# Designing a minibinder for an ABM domain-containing protein

A site that mixes acidic side chains with nonpolar patches poses a chemical problem: a binder has to cover the nonpolar surface without leaving charged groups cut off from both water and bonding partners. The target here, an ABM domain-containing protein from Chloroflexota, offered such a site to a 77-residue minibinder. Every structure and binding outcome below was a prediction from a modelled interface, and none was measured.

Target sequence: MSAREEAAMYVSILTGRVAKENWVPLERSFEKEVTKRPPKGLMDSYLVQSEDDPASWQVVSIWATKAEFKDFEKTEQANVFVELLCDGGTVPNRLGYVTVGRYERV

Starting binder: HMTPAEQVAEDARQYLRKLRILPLVRAELRELEAAGEEGSDEYRFVRDFEAHVHRQLRRLRRRKRFVAAGLPPPNDQ

Backbone model:
Amino acid sequence: MSAREEAAMYVSILTGRVAKENWVPLERSFEKEVTKRPPKGLMDSYLVQSEDDPASWQVVSIWATKAEFKDFEKTEQANVFVELLCDGGTVPNRLGYVTVGRYERV
Amino acid sequence: HMTPAEQVAEDARQYLRKLRILPLVRAELRELEAAGEEGSDEYRFVRDFEAHVHRQLRRLRRRKRFVAAGLPPPNDQ
């Protein structure tokens, strides 16, 4: 079995721009939709803001399987984040990655 | 905890937001079409998001009609 088969988790990254007046609403939506209502198969999720470009935000999510991510992508819950990340005038960029290596602190 | 007046104001904000988003989504679809990417996962993602925005606009227009008629708006998605 290859190392890629052992690291089958899937990473999704949504990147978009958010005006300052919507930073707090975005943070609260993440708490509501991810922290309090975690989707099935979500292992970790990070709402991050660029240090060099504070209007640039990402939702980085680690999924147990690609299939569970694809199921989530079909939901209205997923669309909340896509809408919030349209605030800066473009559709957010969505990227997906197969995990090929990882470290986890014990 | 939201009053009826606050709900009407929130619906109006959401409606204007969706109206602002829709041309952005259409522009992205046109760019992907021009690049020959209609079969891509990215195109499907954006097209599915467009469908979501249209569903939300229909929901919000329906809610507005109920409020205008003096009726409680439906709590649908």
């Amino acid at each position: 079995m290859s190392a890629r088969e052992e690291a089958a988790m899937y990473v999704s990254i949504l990147t978009g721009r958010v005006a300052k007046e919507n930073w707090v609403p975005l943070e609260r939506s993440f708490e509501k939709e991810v922290t309090k209502r975690p989707p099935k198969g979500l292992m970790d999720s990070y709402l991050v803001q660029s240090e060099d470009d504070p209007a640039s935000w990402q939702v980085v999510s680690i999924w147990a399987t690609k299939a569970e991510f694809k199921d989530f992508e079909k939901t209205e819950q997923a669309n909340v984040f896509v809408e919030l990340l349209c605030d800066g005038g473009t559709v957010p960029n969505r990227l997906g990655y197969v995990t090929v290596g990882r470290y986890e602190r014990v | 905890h939201m009053t009826p007046a606050e709900q009407v104001a929130e619906d109006a904000r959401q409606y204007l937001r969706k109206l602002r988003i829709l041309p952005l989504v259409r522009a992205e679809l046109r760019e992907l079409e021009a690049a020959g990417e209609e079969g891509s996962d990215e195109y499907r993602f954006v097209r599915d998001f467009e469908a979501h925005v249209h569903r939300q606009l229909r929901r919000l227009r329906r809610r507005k009609r109920f409020v205008a008629a003096g009726l409680p708006p439906p709590n649908d998605q």

The binder used two helices. From the first, K18 and I21 met target E83, while L24, V25 and E28 lay along the target loop carrying G89 and V91. From the second, F45 and F49 covered target V82, flanked by polar contacts from D41 and H52. Below, residues belong to the binder unless marked as the target's.

## 1. R17K, R44E and F49Y

R17 grazed target E83 and L84, R44 had no stable partner, and F49 rested on target V82, E83 and C86. Predicted affinity for this variant went down relative to the start.

K17 formed a salt bridge with target D87, and E44 brushed target K70. Y49 kept the ring's packing and added a hydrogen bond to target E83, which I21 no longer touched. The new polar bonds may not have repaid the cost of shedding water, but no edit could be blamed individually.

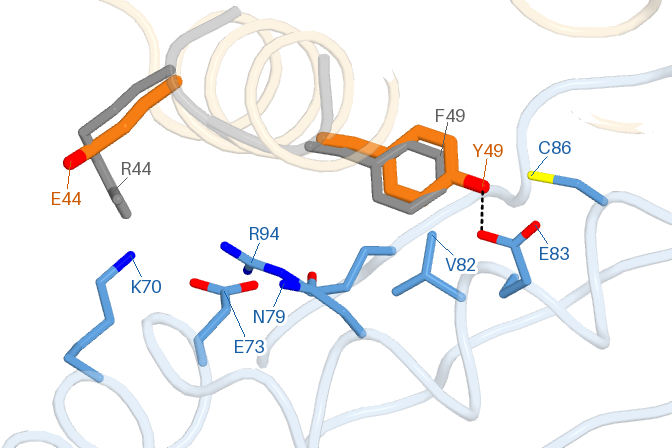
F49Y and R44E near target K70, V82, E83 and C86, with old side chains in gray, new ones in orange and target residues in blue. In every panel, a dashed line is a polar contact in that particular model; only those that persist from model to model count as bonds in the text.

## 2. R44Q, H52N and R55W

H52 hydrogen-bonded to target E76, N79 and E83, whereas R44 and R55 made no lasting contact. Together, the changes hurt predicted binding.

N52 reached only target N79, W55 leaned on target E76, and Q44 stayed free. R17 gained a salt bridge, while D41 lost its pairing with target K70 and R94. Asparagine was probably too short to span histidine's partners.

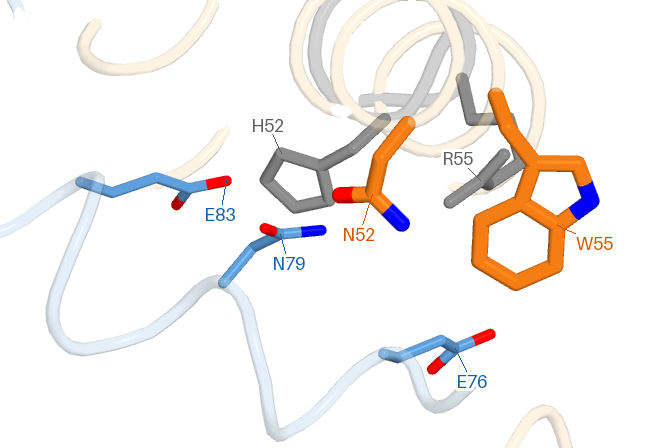
H52N and R55W beside target E76, N79 and E83.

## 3. D41Q, H52L and R55N

These edits replaced D41, which paired with target K70 and R94, along with the hydrogen-bonding H52 and the unengaged R55. Built from the starting design, the variant was predicted to be the weaker binder.

Q41 bonded to the backbone of target G96, L52 merely touched target N79, and N55 found no partner. Leucine's side chain cannot hydrogen-bond, and new polar contacts from Q56 and R59 apparently did not cover the combined losses.

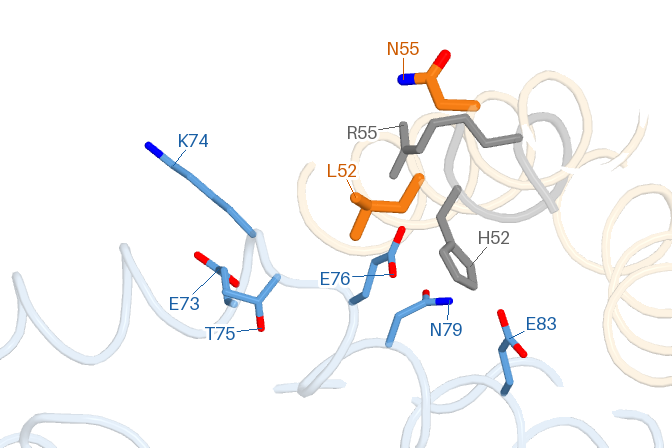
H52L and R55N near target E76, N79 and E83.

## 4. F49V

The ring of F49 spanned target V82, E83 and C86. With valine in its place, predicted affinity fell.

V49 touched only target V82. Although R17 gained salt bridges and other contacts shifted, this lone edit suggested that the target helix needed a broad side chain to cover it.

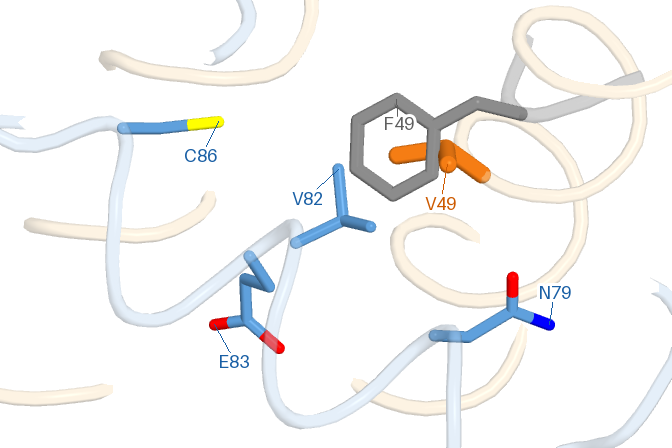
F49V against target N79, V82, E83 and C86.

## 5. E42R

E42 made only glancing contact with target R94. The E42R change helped predicted binding, and this variant became the best design so far.

R42 hydrogen-bonded to the backbone of target V91 and P92, while D41 lost its salt bridges and E28 its packing on target V91. Arginine can donate hydrogen bonds to backbone carbonyls, which glutamate cannot, and its charge probably suited the acidic site.

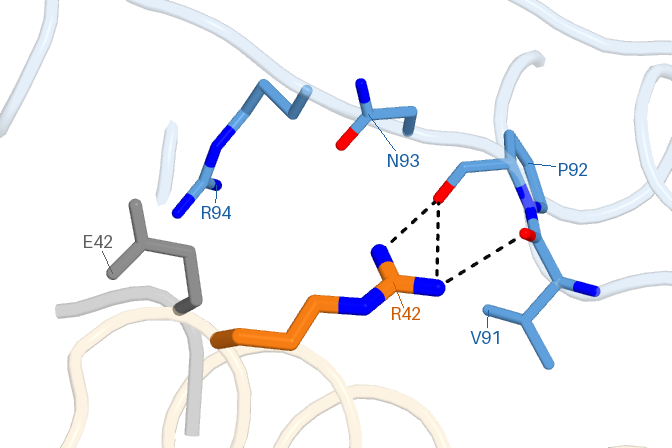
E42R beside target V91, P92, N93 and R94.

## 6. R42V

Valine replaced the arginine that bonded to the backbone of target V91 and P92. Compared with the best design so far, this variant was the weaker binder in the model, so R42 stayed.

V42 made no lasting contact, though E28 returned to target V91. The earlier gain therefore seemed to owe something to arginine's reach or charge, beyond the removal of an acid.

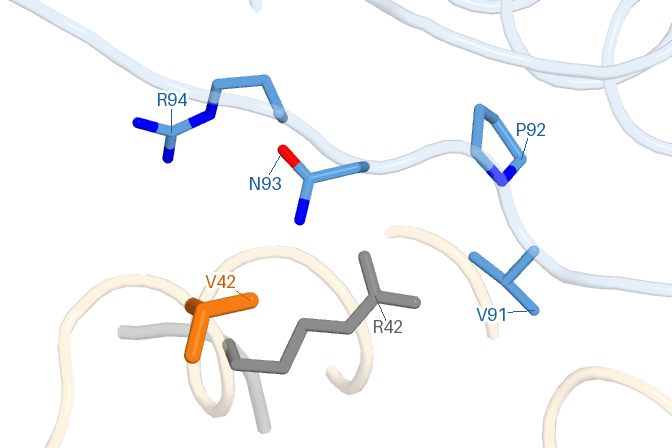
R42V near target V91, P92, N93 and R94.

## 7. E28R and E33R

E28 only skimmed target V91, and E33 had no target partner. Predicted affinity went up, and both edits were carried forward with R42.

R28 lay against target V91 and hydrogen-bonded to target N93, while R33 remained free. R17 gained a salt bridge to target E83 and V46 settled on target V91, although R42 lost its backbone bonds. Better loop coverage and less repulsion from the acidic site were both plausible causes, and neither edit was tested alone.

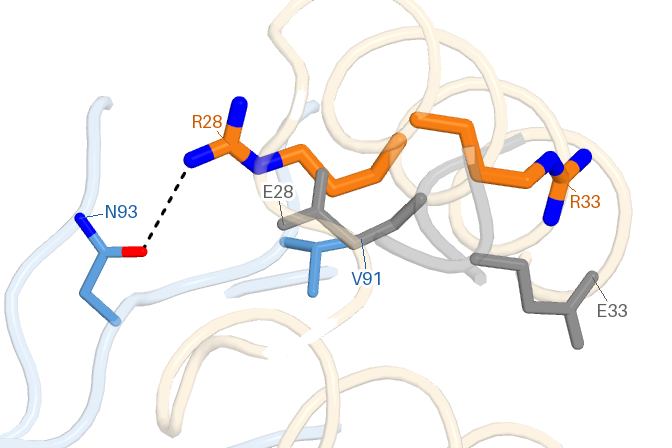
E28R and E33R, shown with target V91 and N93.

## 8. N75S

N75 sat in a loop near the binder's end, without a steady hold on the target. The change was neutral for predicted binding and was not kept.

S75 was equally unengaged, as might be expected of a small polar swap away from the interface.

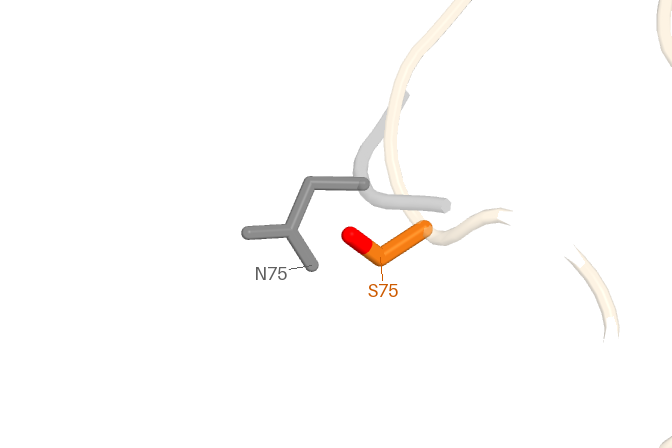
N75S, with no target residue near enough to be drawn.

## 9. R17Y and H52Y

R17 now formed salt bridges with target E83 and D87, and H52 still bonded to target E76, N79 and E83. The variant was predicted to bind more weakly than variant 7, the best design so far.

Y17 touched target E83 and bonded to its backbone. Y52 lay against target E76 and N79 but hydrogen-bonded only to target E83. Aromatic packing apparently substituted poorly for the lost charge pairing and hydrogen bonds.

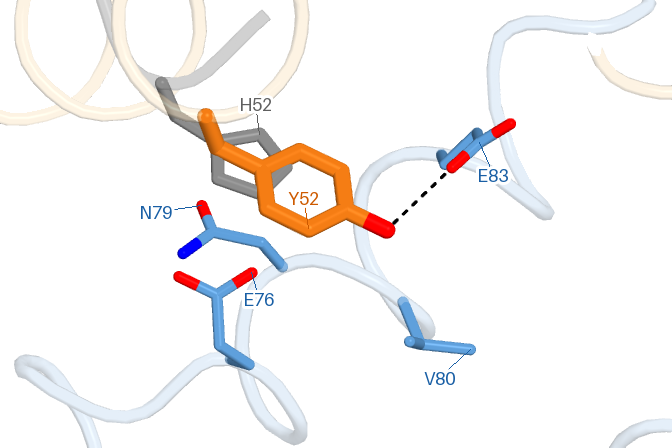
H52Y among target E76, N79, V80 and E83.

## 10. K18I, L24Y and R28Q

K18 paired with target E83, L24 covered target G89, and R28 engaged target V91 and N93. Computed affinity for this variant dropped.

Each new side chain kept its packing partner, but I18 lacked the salt bridge and Q28 lacked the bond to target N93. Polar contacts elsewhere were both gained and lost. Removing positive charge may have contributed, though the edits could not be separated.

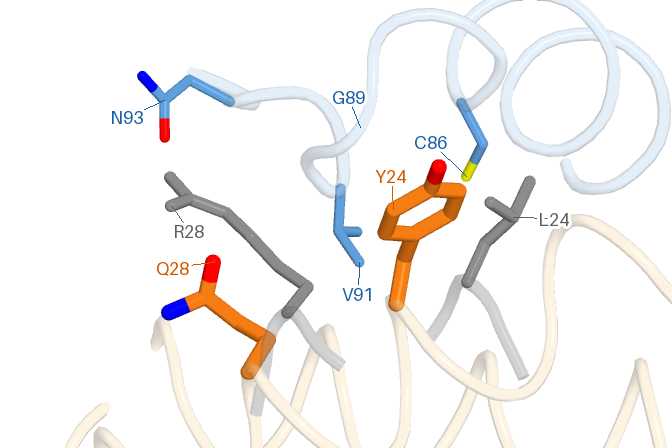
L24Y and R28Q along target C86, G89, V91 and N93.

## 11. R17N, H52Y and R55N

All three original residues met acids: R17 paired with target E83 and D87, H52 bonded to target E76, N79 and E83, and R55 by now paired with target E76. The changes weakened modelled binding.

N17 and Y52 each hydrogen-bonded only to target E83, with Y52 also resting on target E76 and N79. N55 lost contact. As in variant 9, the likely cost was poorer pairing of the target's acids.

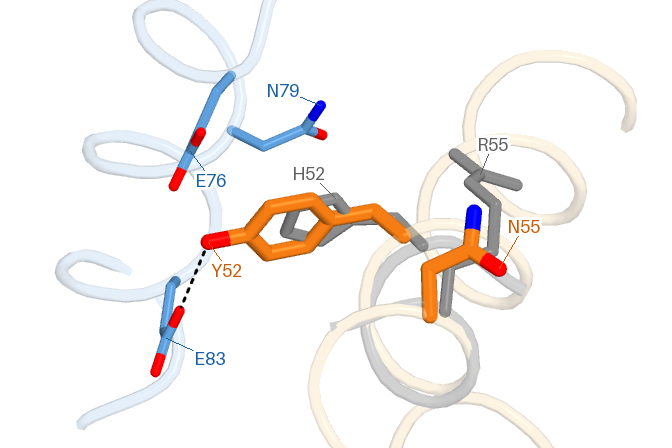
H52Y and R55N beside target E76, N79 and E83.

## 12. I21L

I21 nestled against target E83 and C86. Built from the best design so far, the leucine variant was the weaker predicted binder.

L21 kept target E83 but lost target C86. Because these side chains are isomers, the result pointed to shape: isoleucine's branch near the backbone probably filled space that leucine left open.

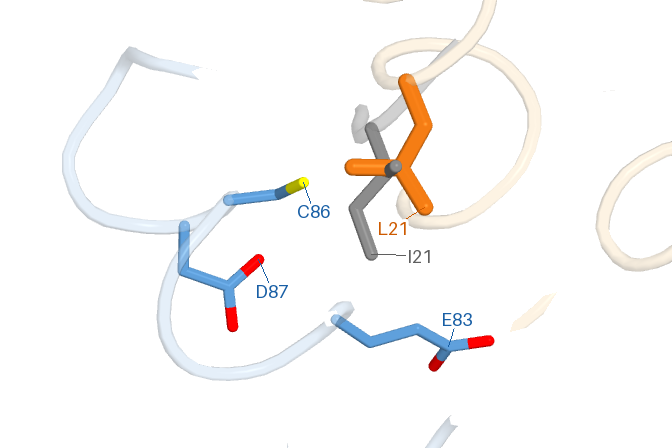
I21L next to target E83, C86 and D87.

## 13. D41L, F49V and H52N

D41 no longer had a stable partner, F49 covered target N79, V82, E83 and C86, and H52 held its hydrogen-bond network. Predicted affinity went down sharply.

L41 stayed free, V49 reached only target V82, and N52 touched target N79 without bonding. Salt bridges from R17 to target E83 and from R55 to target E76 also disappeared. Shrinking neighbouring residues on one helix face probably loosened the centre of the interface.

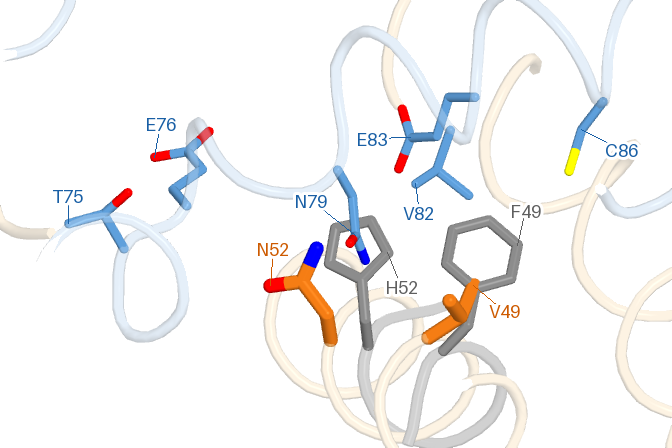
H52N and F49V facing target E76, N79, V82, E83 and C86.

## 14. R17M, I21K and F45M

R17 paired with target E83 and D87, I21 touched target E83 and C86, and F45 lay on target V82 and R94. These changes hurt predicted binding.

K21 retained the packing and took over the salt bridges, leaving M17 just grazing target D87. M45 kept the ring's partners, but K18 and L24 lost packing, and R44 came near the like-charged target K70. Lysine may have paid a price for shedding water in a snug position, or flexible methionine may have fitted less well than a ring.

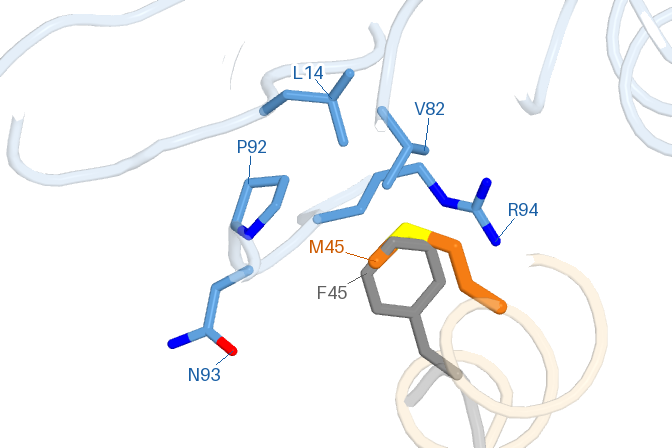
F45M among target L14, V82 and R94.

## 15. V25T, R42P and F49L

V25 rested on target V91, R42 brushed target N93, and F49 spanned the target helix from N79 to C86. Against the best design so far, this variant was predicted to be much the weaker binder.

T25 scarcely reached target V91, P42 had no partner, and L49 retained only target V82. Leucine thus lost the same coverage as valine had, while proline, lacking a backbone NH, may also have disturbed the second helix.

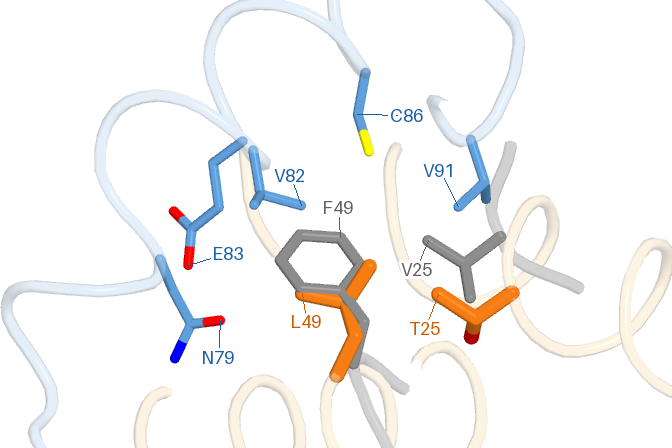
F49L and V25T with target N79, V82, E83, C86 and V91.

## 16. R42Y, F45L and H52P

R42 lightly touched target N93, F45 covered target V82 and R94, and H52 bonded to target E76, N79 and E83. Predicted affinity fell steeply.

The binder could not be placed reliably on the target, so no new contacts could be read. Proline would have removed histidine's hydrogen bonds and might have bent the helix, but that explanation remained conjecture.

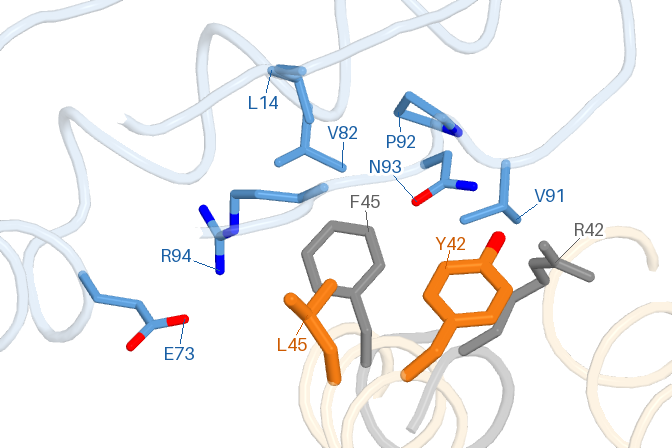
F45L and R42Y, shown with target L14, V82, N93 and R94.

## 17. L16P, K18H and R28S

L16 had no lasting target contact, K18 formed a salt bridge with target E83, and R28 touched target V91 and bonded to target N93. The changes helped predicted binding, and all three passed into the new best design so far.

P16 stayed off the target, H18 hydrogen-bonded to target E83, and S28 kept only the contact with target V91. These contacts did not explain the gain. Proline might have adjusted the first helix, but it usually destabilizes helices and was not tested alone.

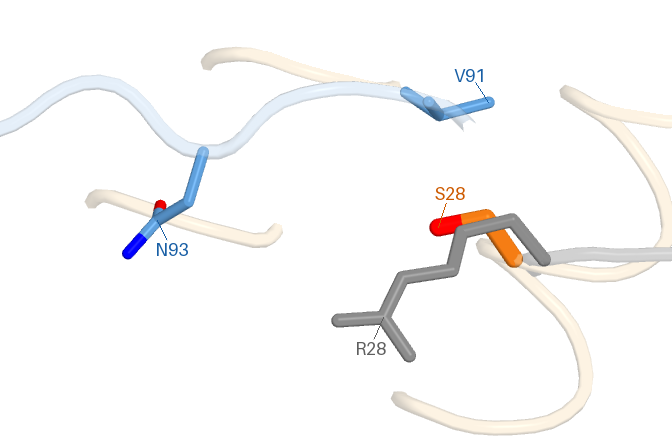
R28S beside target V91 and N93.

## 18. H18F and V46I

H18 hydrogen-bonded to target E83, and V46 sat against target V91. Built from variant 17, this design was predicted to be neither stronger nor weaker, and it was not kept.

F18 rested on target E83, which lost packing from R17, I21 and H52, while I46 stayed on target V91. The ring may simply have traded one set of contacts for another, suggesting that the hydrogen bond at position 18 was dispensable.

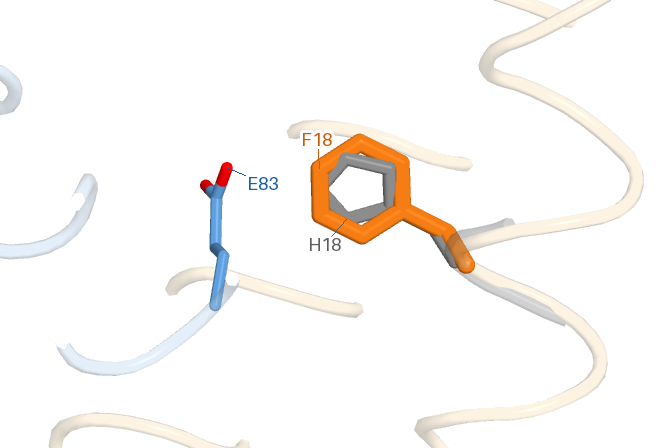
H18F next to target E83.

## 19. I21N and R55Y

I21 fitted against target E83 and C86, and R55 paired with target E76. Computed affinity went down by a large margin.

N21 kept only target C86, and Y55 had no stable partner. H18 also lost its bond to target E83, and F49 its contact with target N79. Giving up nonpolar packing on one helix and a salt bridge on the other probably compounded the cost.

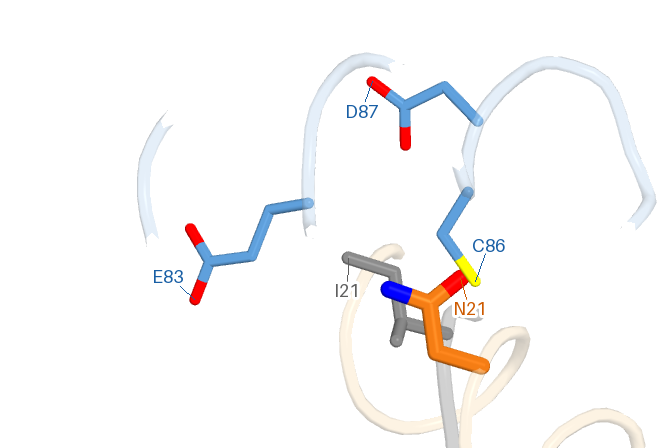
I21N near target E83, C86 and D87.

## What the target wants from a binder

Variant 17 was the best design overall. It differed from the start by L16P, K18H, E28S, E33R and E42R, and was predicted to bind far better, with a confidently modelled interface.

Final binder: HMTPAEQVAEDARQYPRHLRILPLVRASLRELRAAGEEGSDRYRFVRDFEAHVHRQLRRLRRRKRFVAAGLPPPNDQ

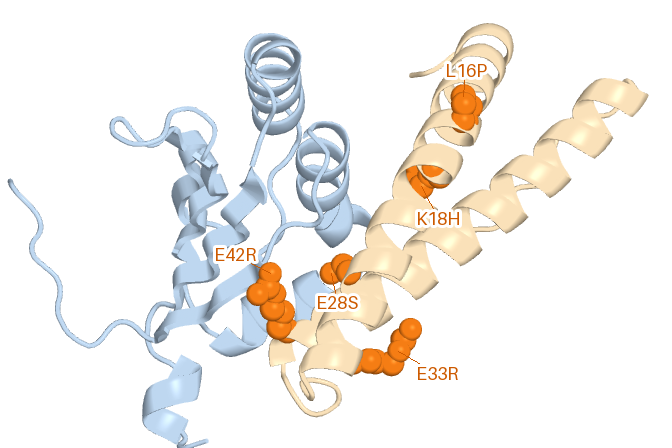
The final complex, with the target in pale blue, the binder in pale orange and side chains that differ from the start as orange spheres.

The predictions favored a closely fitted nonpolar centre, with phenylalanine at binder position 49 across the target helix and isoleucine at 21 against target E83 and C86. Single edits supported both choices. F45 extended this surface over target L14, V82 and R94, while L24, V25 and V46 covered the target loop at G89 and V91.

Around that centre, they favored partners for the polar groups: histidine at 52 for target E76, N79 and E83, and arginines at 17 and 55 for the target's acids, although this evidence came from combined edits. Arginine at 42 outperformed glutamate and valine directly. Positions 18 and 28 accepted more varied chemistry, and replacing the glutamates at 28 and 33 together was favorable.

The predictions argued against smaller side chains at 49 and even a change of branching at 21. Every variant that replaced H52 or R17, or put proline in the second helix, also fared worse. New hydrogen bonds and salt bridges often appeared in variants predicted to be weaker, so the modelled outcomes favored preserving the central fit before adding polar contacts around it.